How does a small helical protein hold on to a surface where oily and aromatic side chains sit right beside charged ones? It has to shield the first kind from water while leaving the second with solvent or a suitable partner. That is the problem facing a 64-residue minibinder on a DUF2218 domain-containing protein from Micromonosporaceae.

Target sequence: MPRSEAHVRTPRSRRHLTHLCEHFATAVPVKWTADQGLIDFGFGTCRIDATDDSLTLHADSDDDIGLARVEYLVGEHLERAGARESLAVDWQPAGG

Starting binder: MTMEEKIELRRRQIYASNVSDEVKADFERLARKFREAVAAGASEDSIAKREYEFSVWSHFVLFQ

Predicted complex (target, then binder):
């Protein structure tokens, strides 16, 4: 199954986790705590882990196109929400 | 609304938006999967899945 990850350093990690989850929960199933989130888009999922100073995003899908869809929706929204911090989301293929 | 009406409404919205050619191409792939599931006589659950995927993608592309 195709997977990718993005590591984002930010002092606002938990705020971004909550913001992402609240945004997507308007239309898709989402569960989250202060430190973990799970978004189910149907065509793929995104799992989110927050520490004090970082946010790690884990995207997965059944195919490369579904993976790209998750990456686009989550990455574009987070970059927009984090524009004041100049957040950049750089997705890397994950293991394999 | 029929499947074709749903697809055409979203197509007009996507193409009027300032989204990239890659996003438009991905929209067309999702619309094609939805149309193909209906044409193949797939199960109601399978058609609903393709419709959901199309609806979620197009919604967040338009309203991000």

All structures and binding effects here come from a computer model's assessment of the interface, and none has been measured. Each variant is made from the current lead and compared with it, beginning with the starting binder.

The first variant has glycine in place of Leu30, which sits in the binder's second helix and rests against the target's Arg69. By the model, it is far less likely to bind, and no reliable complex emerges. Glycine probably costs both side-chain packing and helix stability.

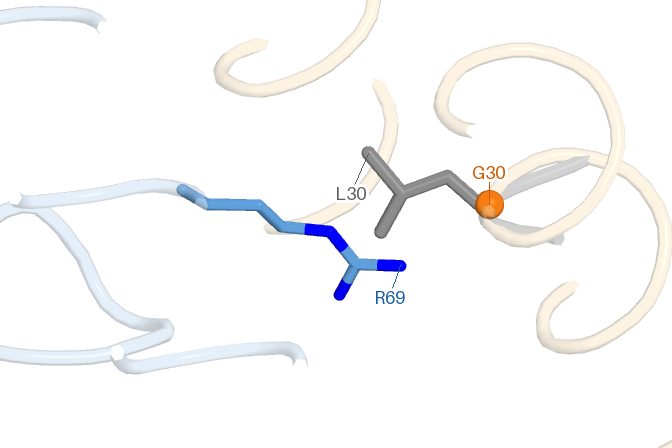
Glycine in place of Leu30 near target Arg69, with the old side chain gray, the new residue orange and the target blue. The close-ups each come from a single predicted structure, whose polar contacts are dashed; a bond that most other predictions lack is treated as absent in the text.

Next come tyrosine in place of Val23, in the second helix, and phenylalanine in place of Tyr52, in the third. The original residues touch the target's Tyr72 and Gly42, respectively. Predicted binding becomes much less likely, with no convincing docked arrangement. Crowding at position 23 or the missing hydroxyl at 52 could be responsible.

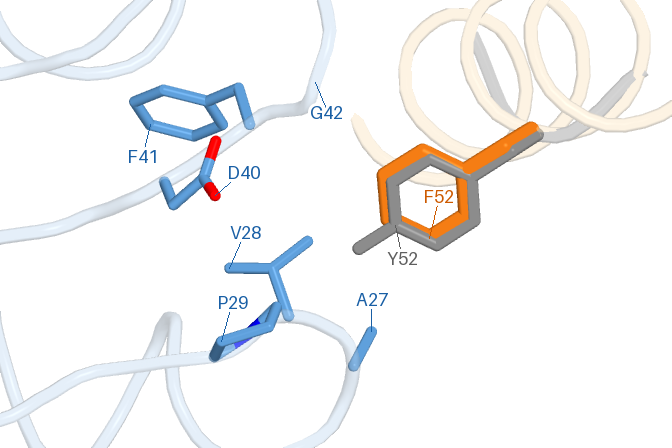
Phenylalanine in place of Tyr52, near target Val28 and Gly42.

Arginine in place of Leu30 and serine in place of Glu53 change the residues that meet the target's Arg69 and Phe43. The model finds this pair far less likely to bind and cannot place it with confidence. The new arginine may repel Arg69, while serine offers Phe43 less surface.

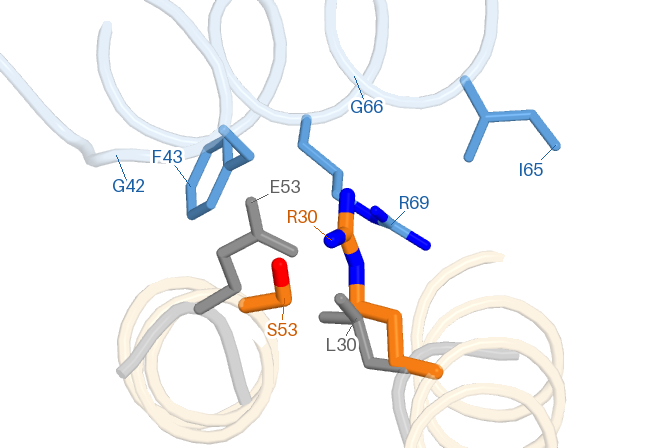
Arginine in place of Leu30 and serine in place of Glu53, near target Arg69 and Phe43.

Phenylalanine in place of Tyr52, beside target Gly42, now accompanies tyrosine in place of Gln64, the binder's last residue, which hydrogen-bonds to the target's Leu73 backbone and Arg80. This variant is less likely to bind, by the model. Its position is uncertain, so contacts cannot explain the drop.

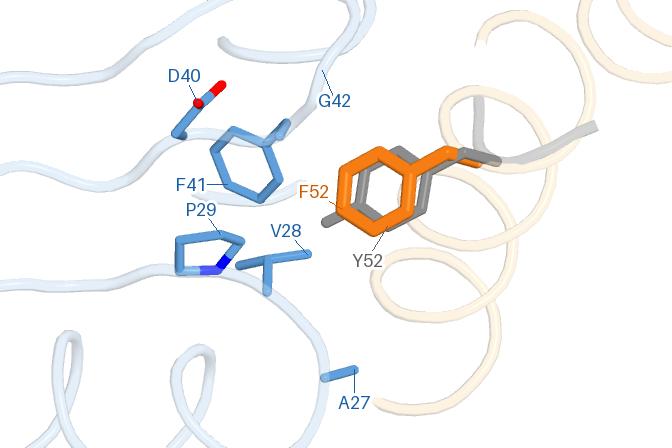
Phenylalanine in place of Tyr52, with target Ala27 to Pro29 and Asp40 to Gly42.

Aspartate in place of Glu53 shortens the third-helix side chain lying against target Phe43 by one carbon. The model rates it far more likely to bind, and it becomes the current lead. Asp53 still touches Phe43, the backbone of binder Phe63 gains a hydrogen bond to target His23, and binder Lys33 no longer sits near the like-charged target Arg69. The shorter acid may let the whole binder settle more comfortably.

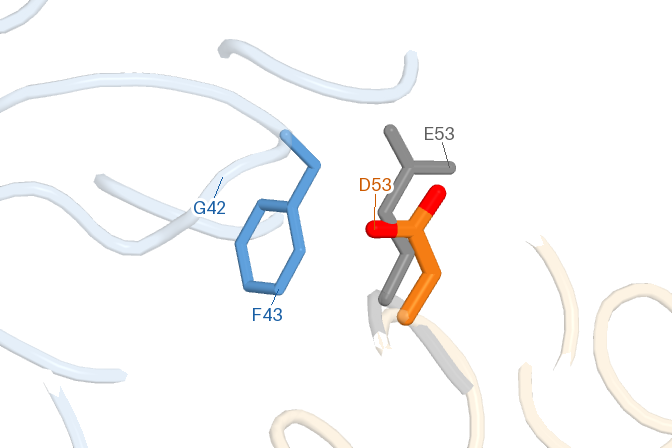
Aspartate in place of Glu53, beside target Gly42 and Phe43.

With Asp53 carried forward, the next variant has glutamate in place of Lys49 and phenylalanine in place of Tyr52. In this lead, both old residues only graze the target around Gly42. Modelled binding is much less likely, and no dependable pose appears. An added acid might be unwelcome near the target's Asp40, though neither mutation is tested alone.

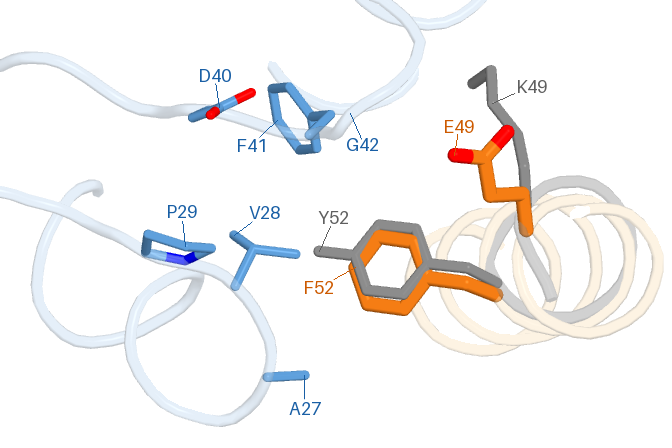
Phenylalanine in place of Tyr52 and glutamate in place of Lys49, near target Asp40 to Gly42.

Threonine in place of Asp53, against target Phe43, is paired with methionine in place of Val61, which brushes target Tyr72 and Leu73. The result is far less likely to bind in the model, which leaves the complex unresolved. Losing the acid or lengthening residue 61 could each disturb the seating of the third helix.

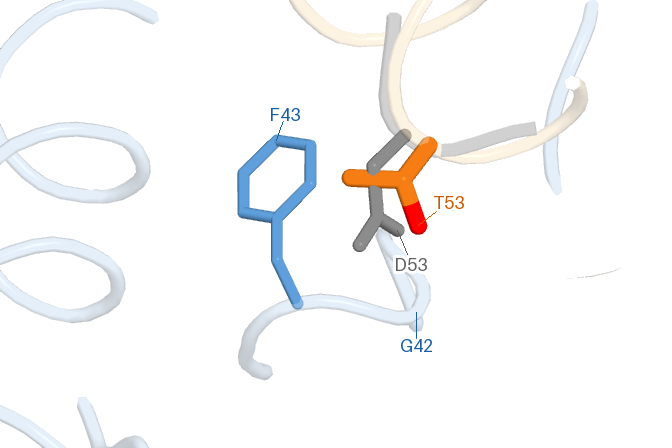
Threonine in place of Asp53, beside target Gly42 and Phe43.

Histidine in place of Asp53, again at target Phe43, comes with isoleucine in place of Phe60, whose ring nestles among target His23, Phe24, Ala27, Val28 and Leu73. The computed likelihood of binding falls steeply, with no trustworthy pose. Branched isoleucine may fill a ring's space poorly, but histidine could share the blame.

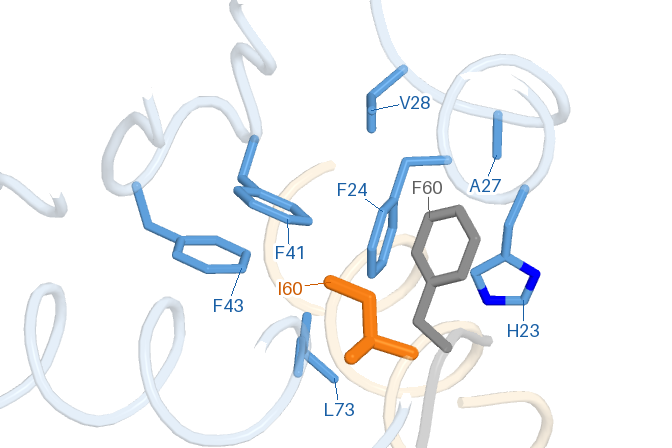
Isoleucine in place of Phe60, among target His23, Phe24, Ala27 and Leu73.

Another variant carries tryptophan in place of Phe34, a second-helix residue with no lasting target contact, and histidine in place of Phe63, whose backbone bonds to target His23. It is far more likely to bind, by the model, and both mutations join the current lead. Trp34 also lacks a lasting contact and His63 keeps the same backbone bond, so the contacts leave the gain unexplained.

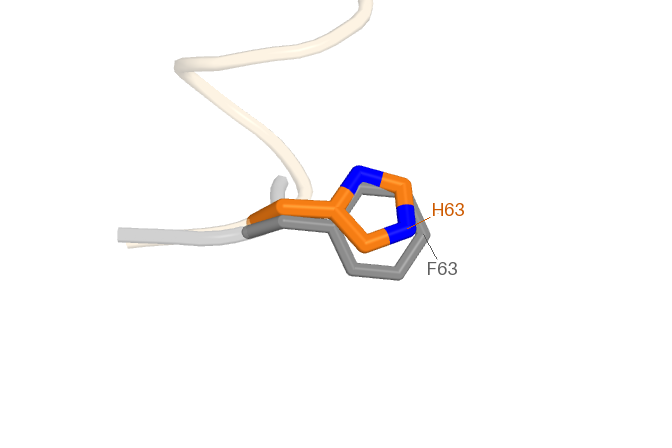
Histidine in place of Phe63, with no target residue near enough to draw.

Tryptophan in place of Asp53 brings a large ring to the position facing target Phe43. Binding is predicted to be much less likely, and the binder finds no clear placement. Aromatic rings often pack well together, but this spot seems to suit a short acid.

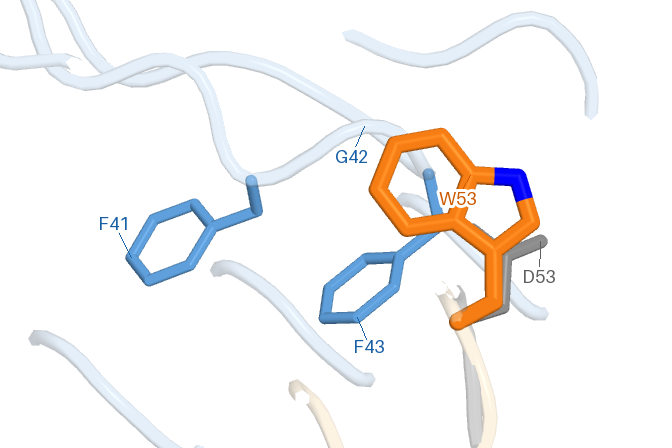
Tryptophan in place of Asp53, near target Phe41, Gly42 and Phe43.

One helical turn along, leucine in place of Val56 enlarges a side chain tucked against target Val28 and Phe43. The model judges this far less likely to bind and gives no firm pose. Both residues are hydrophobic, which suggests that size or shape is the obstacle.

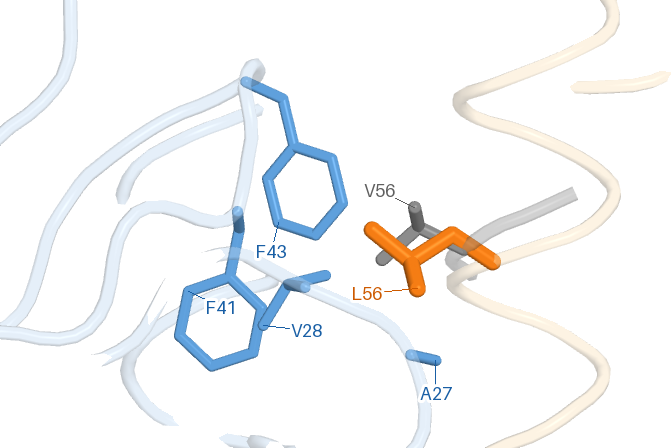
Leucine in place of Val56, near target Val28 and Phe43.

Glutamate in place of Leu30, against target Arg69, is combined with valine in place of Gln64, which now leans on target Arg80 and bonds through its backbone to target His77. This variant is much less likely to bind, according to the model. Yet Glu30 forms a salt bridge with Arg69, and Val64 touches target Glu76, His77 and Arg80, with a backbone bond to the last. Perhaps the salt bridge cannot repay the lost leucine packing and the cost of stripping water from charges.

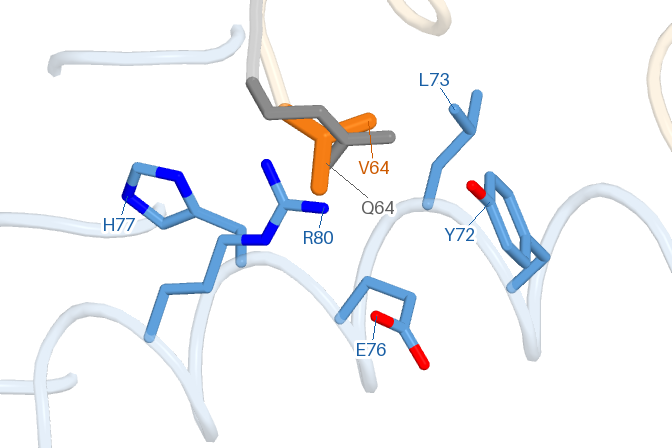
Valine in place of Gln64, near target Glu76, His77 and Arg80.

Tryptophan in place of Gln64 changes only that partner of target His77 and Arg80. By the model, binding is less likely. Trp64 still lies against Arg80, but the backbone bond to His77 is gone, possibly because the ring shifts the binder's tail.

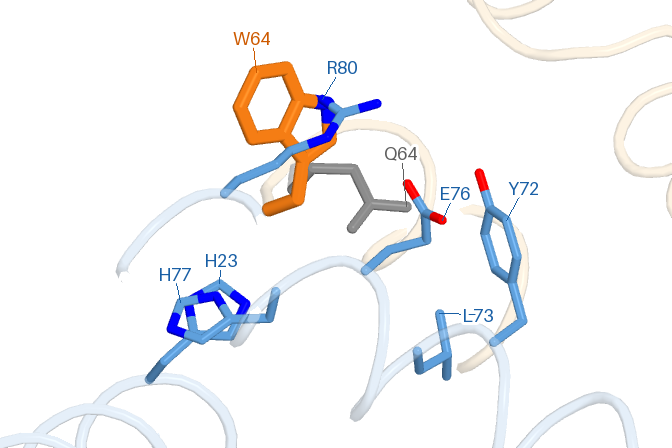
Tryptophan in place of Gln64, near target His77 and Arg80.

In the third helix, glutamate in place of Ser46, which has no regular target contact, accompanies arginine in place of Tyr52, which rests on target Gly42. The pair is more likely to bind in the model and becomes the current lead. Glu46 makes no regular contact either, and Arg52 only skims Gly42. The contacts offer no explanation, though a steadier helix or longer-range charge attraction might contribute.

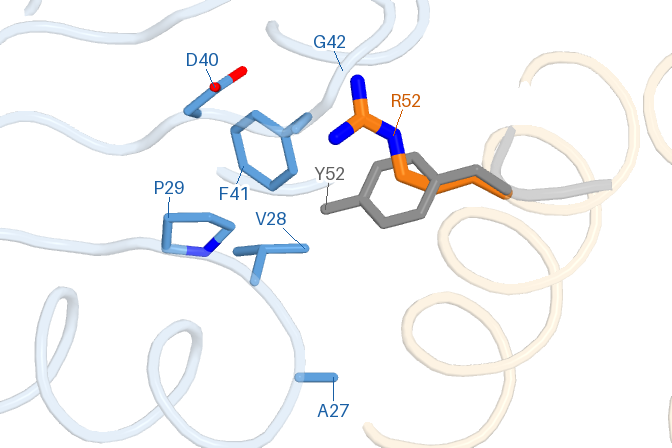
Arginine in place of Tyr52, near target Asp40, Phe41 and Gly42.

Serine in place of Arg52, at the edge of target Gly42, comes with tryptophan in place of Val56, against target Val28 and Phe43. Predicted binding is far less likely, and the model settles on no complex. Crowding at 56 would agree with the leucine result, although serine may also matter.

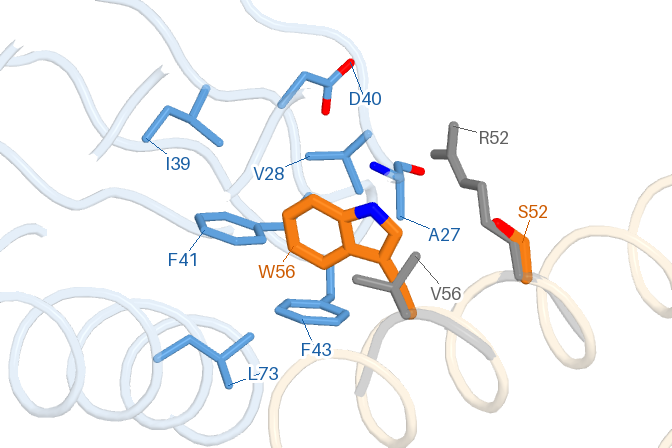
Tryptophan in place of Val56 and serine in place of Arg52, near target Val28, Asp40 and Phe43.

Lysine in place of Val61 puts a charge on a third-helix position that now presses against target Tyr72. The model makes this much less likely to bind. Lys61 keeps that contact and adds a hydrogen bond to Tyr72, but binder Arg29 leaves target Ile65, and the tail loses its backbone bonds to target His23 and His77. Accommodating lysine seems to unsettle the wider interface.

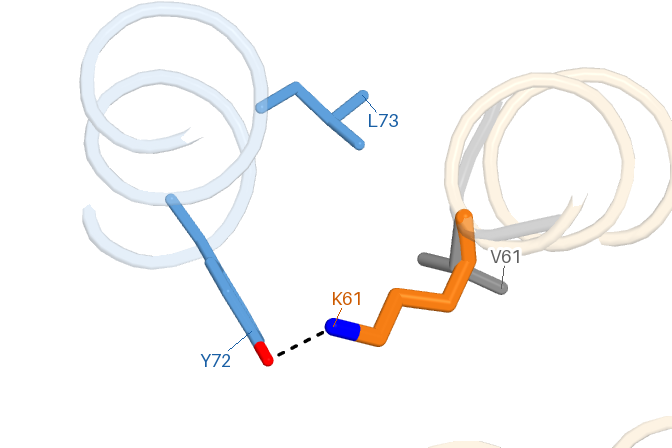
Lysine in place of Val61, beside target Tyr72 and Leu73.

The best design overall carries Trp34, Glu46, Arg52, Asp53 and His63 and is, by the model, far more likely to bind than the start, with a confidently predicted interface.

Final binder: MTMEEKIELRRRQIYASNVSDEVKADFERLARKWREAVAAGASEDEIAKRERDFSVWSHFVLHQ

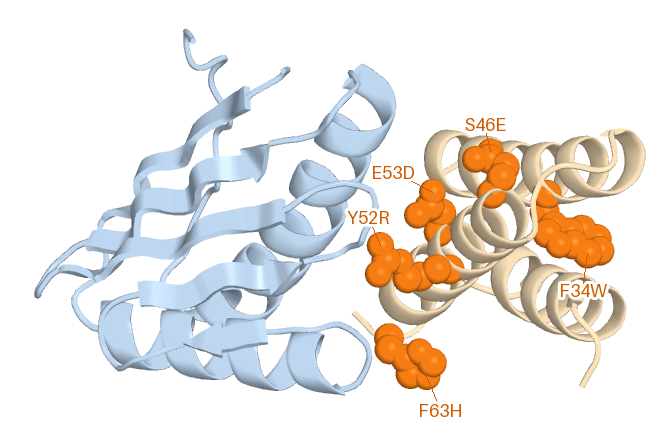
The final complex, with the target pale blue, the binder pale orange and side chains that differ from the start as orange spheres.

For this target, the predictions favor a closely fitted hydrophobic face on the binder's third helix. Small Val56 meets target Val28 and Phe43, and Val61 meets target Tyr72. Aromatic Trp57, never varied here, lies across target Arg69, Tyr72 and Leu73, while Phe60 sits among target His23, Phe24, Ala27 and Leu73. At binder position 53, short, acidic aspartate fares best of the residues tried.

Around that face, the favored binder sets Val23 against target Tyr72 and gives target Arg69 both a nonpolar neighbor, Leu30, and a salt-bridge partner, Asp26. Its tail keeps backbone bonds to target His23 and His77. Trp34 with His63, and Glu46 with Arg52, are supported only as pairs. The predictions argue against extra bulk at binder positions 53, 56 and 64, lysine at 61, and glycine or probably a charge at 30, even when the change offers a new polar contact.